# Substitutions in a nanobody designed against a PemK/MazF family toxin

A surface that places acidic and basic side chains right beside aliphatic ones poses a mixed chemical problem: a binder must cover the nonpolar groups without leaving the charged ones buried and unpaired. The target here, a type II toxin-antitoxin system PemK/MazF family toxin from Actinomycetes, presented such a surface across its strands and adjoining loops. The binder was a 123-residue nanobody (VHH). Binding was never measured, and every structure and outcome described was computed.

Target sequence: MSDIARGQVWDYRGISHTRRVLVVSTDALNDAGYPVIVEVTSIQPGNPALKLLSVDLGPQLGGYARSRSIADADPKRFELLIGTAPAHLMDQVDAALRAALAL

Starting nanobody: QVQLVESGGGLVQAGGSLRLSCAASGANFSDYDMTWFRQAPGKEREFVAAVGWSGRTTTYLPSVKGRFTISRDNAKNTVYLQMSSLKPEDTAVYYCGGRRRGSPGDINTADYWGQGTQVTVSS

Computed backbone of the complex, before any changes:
Amino acid sequence: MSDIARGQVWDYRGISHTRRVLVVSTDALNDAGYPVIVEVTSIQPGNPALKLLSVDLGPQLGGYARSRSIADADPKRFELLIGTAPAHLMDQVDAALRAALAL
Amino acid sequence: QVQLVESGGGLVQAGGSLRLSCAASGANFSDYDMTWFRQAPGKEREFVAAVGWSGRTTTYLPSVKGRFTISRDNAKNTVYLQMSSLKPEDTAVYYCGGRRRGSPGDINTADYWGQGTQVTVSS
Repeated sequence: MSDIARGQVWDYRGISHTRRVLVVSTDALNDAGYPVIVEVTSIQPGNPALKLLSVDLGPQLGGYARSRSIADADPKRFELLIGTAPAHLMDQVDAALRAALAL
Repeated sequence: QVQLVESGGGLVQAGGSLRLSCAASGANFSDYDMTWFRQAPGKEREFVAAVGWSGRTTTYLPSVKGRFTISRDNAKNTVYLQMSSLKPEDTAVYYCGGRRRGSPGDINTADYWGQGTQVTVSS
């Protein structure tokens, strides 16, 4: 019954401004009300290490998923569903997350 | 069950301003994300701006960001699009759309549509 699913990109109601976020959590966490996100930014990564940890989702989804910017999120603040990242980009996000977390 | 009626369109010179309104009836307005779309002759309908149900979360088509402002007044069941620095390229029929939270689809879709209001920007 959760509207929130892995791979979705949302405009999220931040404290002071709209944040663009990508849902990376499992169905179990999303359904339980504990979604986990990474930030999405139009700002290109500035160095090779950050580039390896960033995944270009394309202009339609608003730019780069910053796999180092992992956070929990409040399910009540997910407001505007922008779209869903295709599987091949989520594979890249998975790889970037593993690298960022030394897994 | 939801009816959306747009108003505020018209003819305006380049550089000018217009404010579009979209009045909603038949629903709890706070249950809906509200979106403006536009369609120029011979072109596909395109997303322009959206505001989330809280009134605080917004997103914009890049070419209108900084020139257009979407807002909503839930007490009046009305969403607005303030357009400034208008260009001939903004000429289109502008449609108000509403999407109920939890319904299938994303920012590019809507469950309900208005009939549109014409905006014409002359050079």

Residues are numbered sequentially along each chain, without an antibody numbering scheme. Each variant was made from, and compared with, the best design available at that point, called the reference. The starting nanobody served as the first reference.

## 1. Ser54Phe

Ser54Phe ranked far lower than the reference. In the binder's CDR2, Ser54 had formed a hydrogen bond with target Glu79, whereas the variant could not be placed on the target with confidence. A phenyl ring offers a carboxylate no hydrogen-bond donor, and the loss of the hydroxyl was a plausible cause.

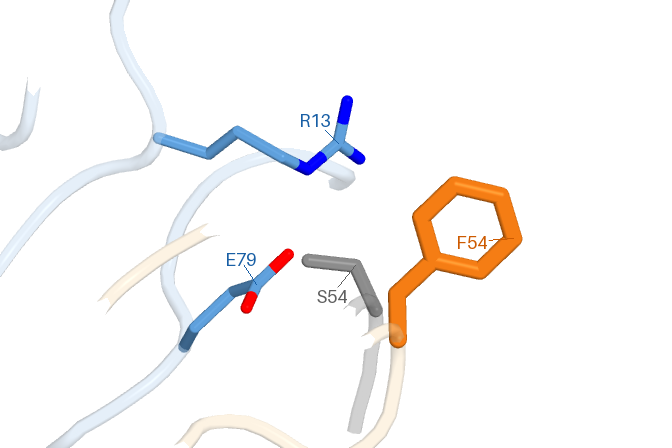
Ser54Phe laid onto the reference pose, with the old side chain in gray, the new one in orange and target Arg13 and Glu79 in blue. Dashes in these pictures mark polar contacts in a single prediction; the text goes by what most predictions agree on, which may be fewer bonds.

## 2. Thr59Arg

Thr59Arg was predicted to bind far worse. The binder's threonine, also in CDR2, had hydrogen-bonded to target Asp11 and Arg20, and no reliable pose emerged without it. Arginine might in principle pair with Asp11, but it removed a compact hydroxyl and probably brought a long, positive side chain close to Arg20.

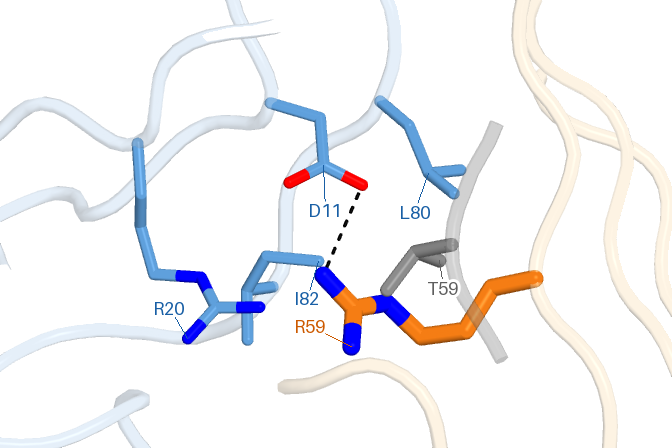
Thr59Arg with target Asp11, Arg20, Leu80 and Ile82.

## 3. Ile107Thr

With Ile107Thr, the design ranked far lower. Ile107 of CDR3 had packed against target Leu80 and Ile82 while its backbone hydrogen-bonded to that of target Leu81. The variant's position on the target was uncertain. Threonine retains the β-branch but is smaller and polar, which suggested that this aliphatic patch needed a hydrophobic partner.

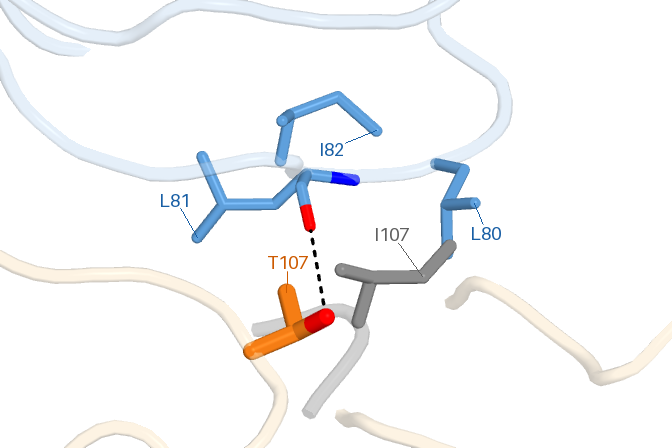
Ile107Thr with target Leu80, Leu81 and Ile82.

## 4. Gly105Leu

Gly105Leu ranked far below the reference. This CDR3 glycine had only grazed target Leu81, and the leucine variant yielded no trustworthy complex. So slight a contact did not explain the result. The loop may have needed the small size or backbone freedom of glycine.

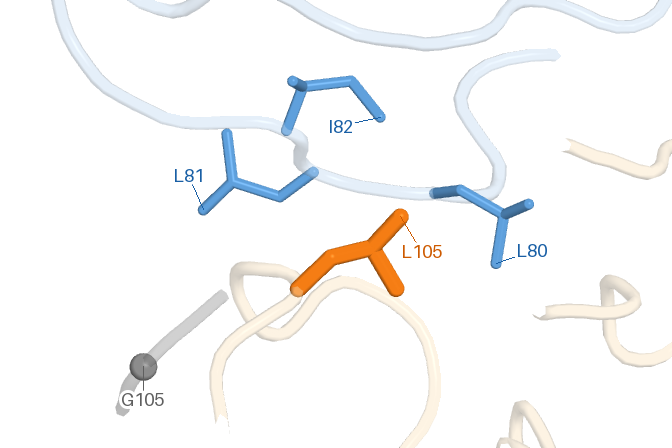
Gly105Leu laid onto the reference pose, with target Leu80, Leu81 and Ile82.

## 5. Thr58Glu

Thr58Glu was predicted to bind worse. The backbone of Thr58, in CDR2, had hydrogen-bonded to target Thr18. Glu58 lacked that bond and made only marginal contact with target Asp11, Thr18 and Leu80. Because glutamate has the same backbone groups, the loss implied a local shift, perhaps encouraged by the added negative charge near Asp11.

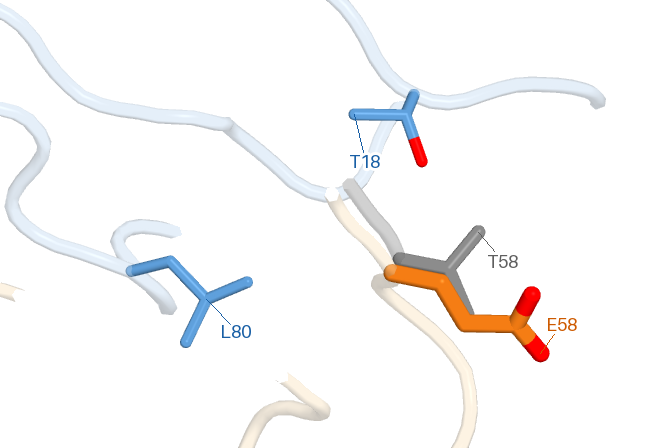
Thr58Glu with target Thr18 and Leu80.

## 6. Gly52Met

The Gly52Met variant ranked lower. Gly52 had lain at the edge of contact with target Glu79 and Leu80, and the methionine version had no dependable pose. A long side chain may have crowded this part of CDR2 or changed its shape, although the contacts could not establish either.

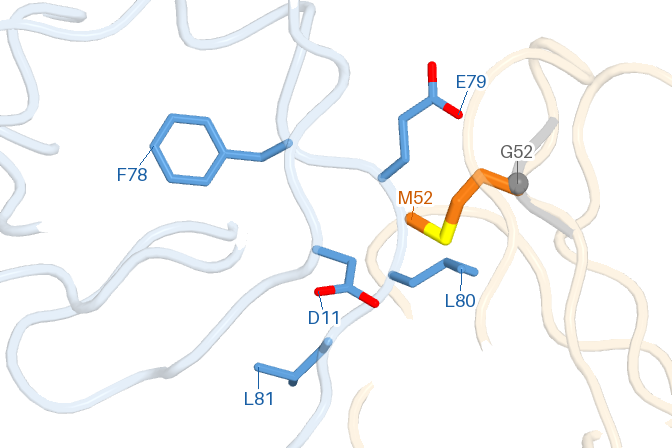
Gly52Met laid onto the reference pose, with target Asp11, Phe78, Glu79, Leu80 and Leu81.

## 7. Asp33Ser

Asp33Ser ranked higher and became the reference. In CDR1, Asp33 had pressed against target Leu80, whereas Ser33 only brushed Leu80 and Glu79. Binder Trp53 also gained a backbone hydrogen bond to target Glu79. Removing a carboxylate from beside a hydrophobic residue and an acidic one probably let CDR2 settle more favorably, even though position 33 itself made less contact.

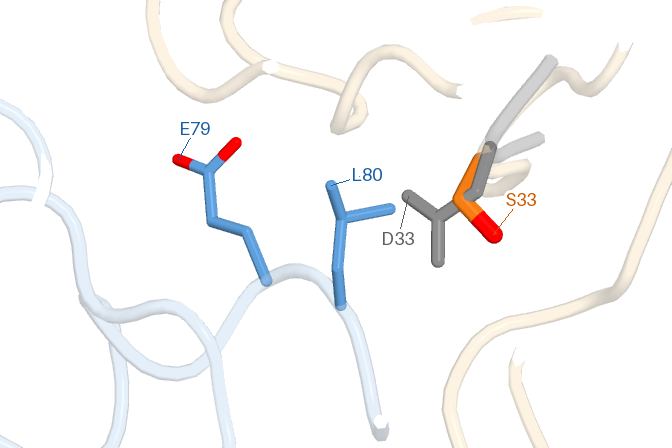
Asp33Ser with target Glu79 and Leu80.

## 8. Ser54Tyr

On the Asp33Ser background, Ser54Tyr was predicted to bind worse. Ser54 had packed against target Arg13 and bonded to target Glu79 through both backbone and side chain. The variant adopted a different pose, in which Tyr54 lay against target Met1 and Ser2 and made a backbone hydrogen bond to target Asp3. These contacts at the target's N-terminus apparently did not compensate for those abandoned.

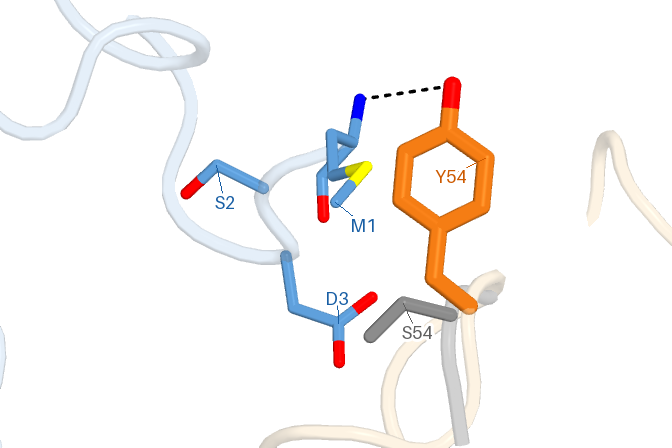
Ser54Tyr with the earlier binder laid onto the new pose, beside target Met1, Ser2 and Asp3.

## 9. Thr59Val

Thr59Val ranked far lower. In the reference, binder Thr59 hydrogen-bonded to target Arg20, and the valine variant could not be docked convincingly. Valine nearly matches threonine in size and shape, with a methyl in place of the hydroxyl. The comparison therefore pointed to the hydroxyl as the important feature, and suggested that charge and bulk were not the only problems with arginine.

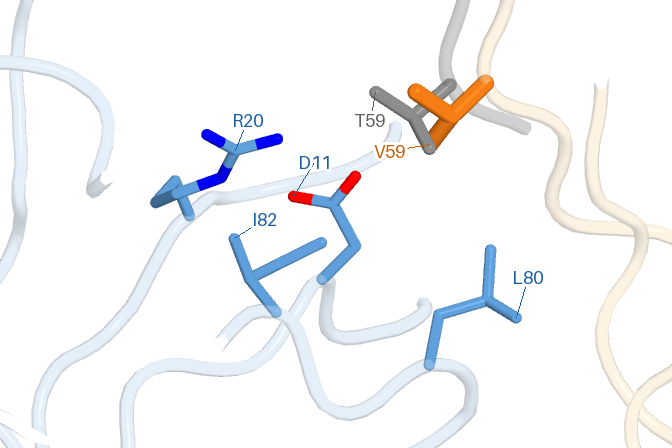
Thr59Val with target Asp11, Arg20, Leu80 and Ile82.

## 10. Arg56Ile

Arg56Ile was predicted to bind better, and it joined Asp33Ser in the reference. Arg56 of CDR2 had packed against target Arg13, holding two positive charges close together. Ile56 kept that packing without the charge and also reached target His17. Elsewhere, binder Trp53 added a side-chain hydrogen bond to target Glu79, and binder Thr59 packed against target Ile82. Relief of repulsion, together with the new packing, was the likely explanation.

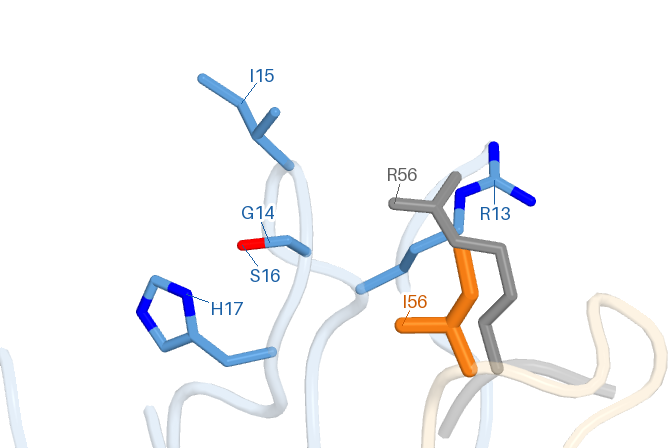
Arg56Ile with the target segment from Arg13 to His17.

## 11. Thr57Asn

Thr57Asn ranked far lower than the new reference. Thr57 of CDR2 had nestled among target Asp11, Thr18, Glu79 and Leu80, hydrogen-bonding to Glu79. Asn57 kept those neighbors and touched target Arg13, but bonded instead to Thr18 and the backbone of Asp11. The hydrogen bonds from binder Trp53 (side chain), Thr58 and Thr59 to target Glu79, Thr18 and Asp11, respectively, were lost as well. The amide seemed to have found its own partners at the expense of the surrounding network.

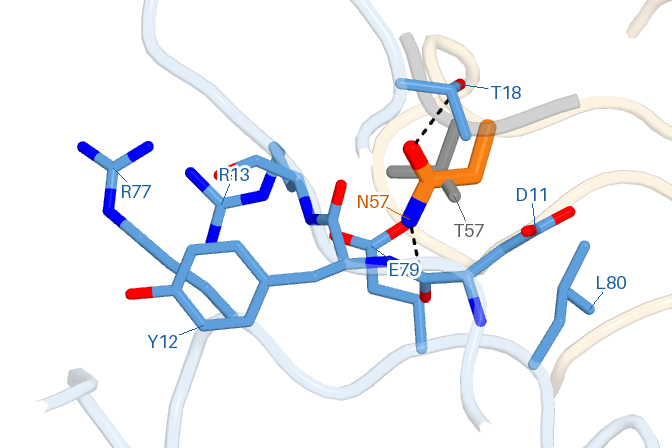
Thr57Asn with target Asp11, Tyr12, Arg13, Thr18, Arg77, Glu79 and Leu80.

## 12. Thr59Met

Thr59Met was predicted to bind worse. In this reference, Thr59 hydrogen-bonded to target Asp11 and packed against target Ile82, while Met59 only skimmed these residues, Arg20 and Leu80. Binder Asp106 gained contact with target Gly83, but the side chains of binder Trp53 and Thr57 lost their bonds to target Glu79, and binder Thr58 lost its bond to target Thr18. Like arginine and valine, methionine lacked the hydroxyl that appeared to help position CDR2.

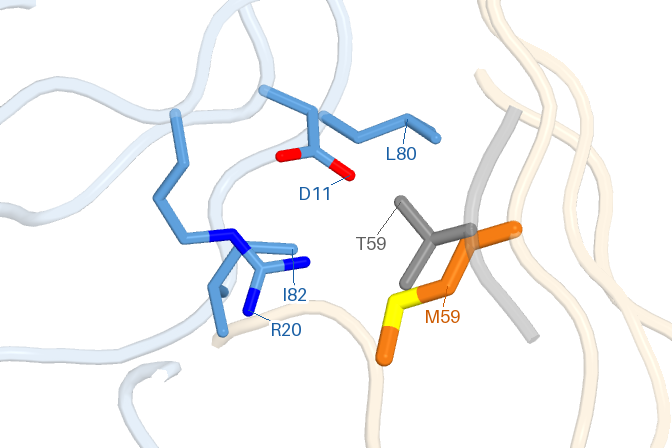
Thr59Met with target Asp11, Arg20, Leu80 and Ile82.

## 13. Ser54Tyr

Tested again with Ile56 present, Ser54Tyr ranked lower. Tyr54 retained the serine's packing against target Arg13 but neither its backbone nor its side-chain hydrogen bond to target Glu79. Tyrosine has a hydroxyl, yet carries it at the far end of a rigid ring, probably too distant from the backbone to stand in for that of serine.

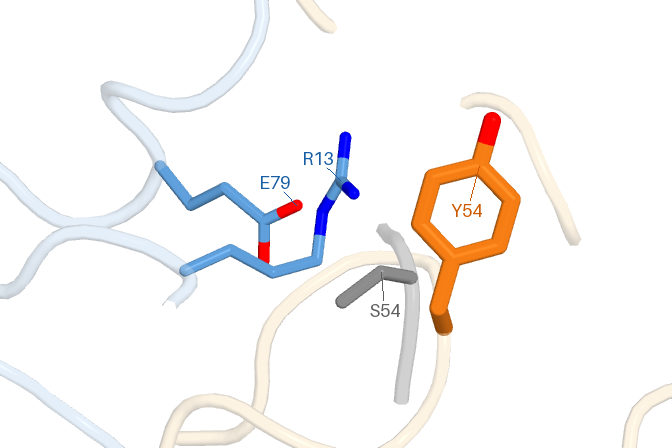
Ser54Tyr with target Arg13 and Glu79.

## 14. Gly105Gln

Gly105Gln was predicted to bind far worse. The binder's glycine had again made only faint contact with target Leu81, and the variant gave no credible pose. Polar glutamine thus fared as poorly as nonpolar leucine, which was more consistent with a constraint on space or CDR3 conformation than with a preference in polarity.

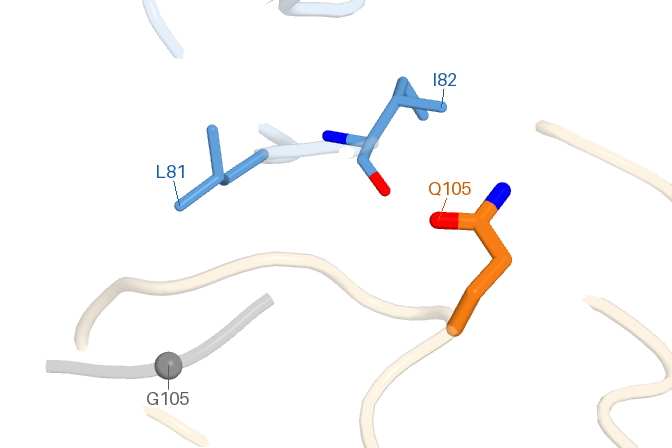
Gly105Gln laid onto the reference pose, with target Leu81 and Ile82.

## 15. Gly102Tyr

Gly102Tyr fell far below the reference in rank. Gly102 of CDR3 had scarcely reached target Asp3, whereas the tyrosine packed against it. Meanwhile, binder Trp53 lost its side-chain hydrogen bond to target Glu79. The peripheral contact may have come at the cost of the central fit, but these changes did not fully account for so large a drop.

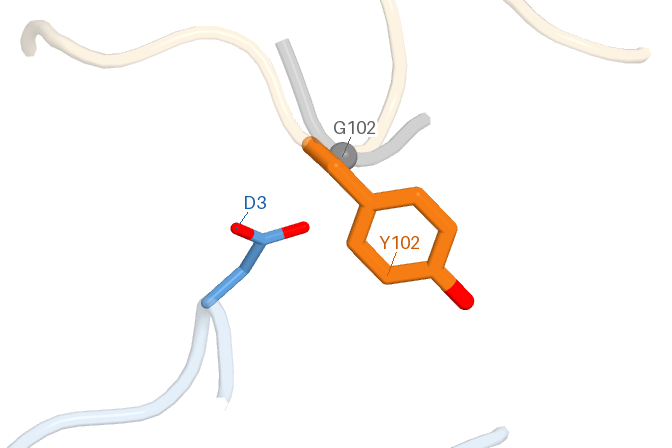
Gly102Tyr with target Asp3.

## 16. Ser54Ala

Ser54Ala ranked far lower. Where Ser54 had packed against target Arg13 and hydrogen-bonded to target Glu79, Ala54 made only glancing contact with either. Binder Trp53 also lost its side-chain bond to Glu79, although binder Asp106 gained packing against target Gly83. Since alanine adds no bulk, the feature missing from every substitution at position 54 appeared to be a hydroxyl held close to the backbone.

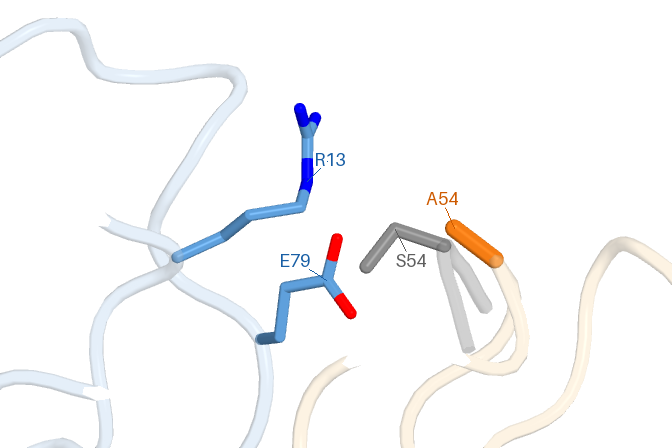
Ser54Ala with target Arg13 and Glu79.

## 17. Ile107Asp

Ile107Asp was predicted to bind far worse. Binder Ile107 had packed against target Ile82 and shared a backbone hydrogen bond with target Leu81, but the aspartate variant had no well-defined pose. A carboxylate is costly to bury against aliphatic side chains. Together with the threonine result, this suggested that hydrophobic packing helped hold the backbone pairing in place.

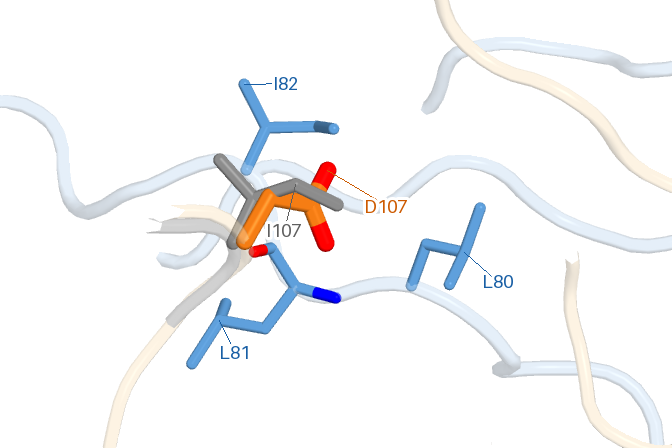
Ile107Asp laid onto the reference pose, with target Leu80, Leu81 and Ile82.

## Final design and requirements of the site

The best design was variant 10, carrying Asp33Ser/Arg56Ile. It ranked far higher than the starting nanobody, and its interface was predicted with moderate confidence.

Final nanobody: QVQLVESGGGLVQAGGSLRLSCAASGANFSDYSMTWFRQAPGKEREFVAAVGWSGITTTYLPSVKGRFTISRDNAKNTVYLQMSSLKPEDTAVYYCGGRRRGSPGDINTADYWGQGTQVTVSS

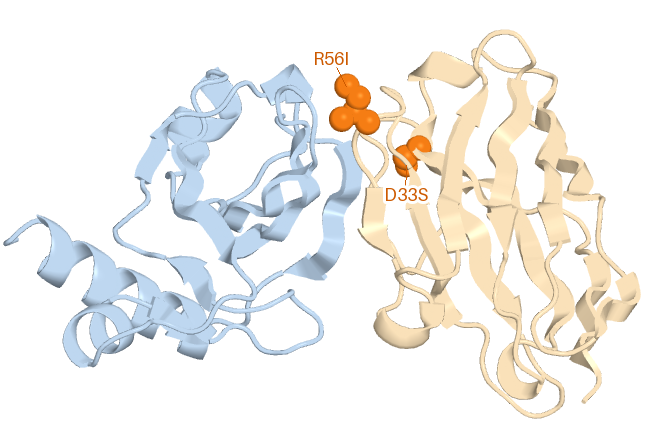
The final complex, with the target in pale blue, the binder in pale orange and the side chains that differ from the start as orange spheres.

The predictions favored a CDR2 that met the target's charged and polar groups with short hydroxyl side chains. Binder Trp53, Ser54 and Thr57 converged on target Glu79, while Thr59 bonded to target Asp11 and the backbone of Thr58 to target Thr18. Serine at 54 and threonine at 57, 58 and 59 outranked every replacement tried.

The target's aliphatic stretch from Leu80 to Ile82 carried the other part of the modelled interface, contacting binder Ala50, Asp106 and Ile107 as well as Thr57 and Thr59. Here the predictions favored a hydrophobic side chain at 107, with its backbone paired to target Leu81. Both gains came from removing a charge near a like charge on the target, leaving a small neutral residue at binder position 33, near Glu79 and Leu80, and an aliphatic one at 56, against Arg13 and His17.

The predictions argued against removing or displacing the CDR2 hydroxyls, against polar or acidic residues at 107, and against large side chains in place of binder Gly52, Gly102 and Gly105, however little those glycines touched the target.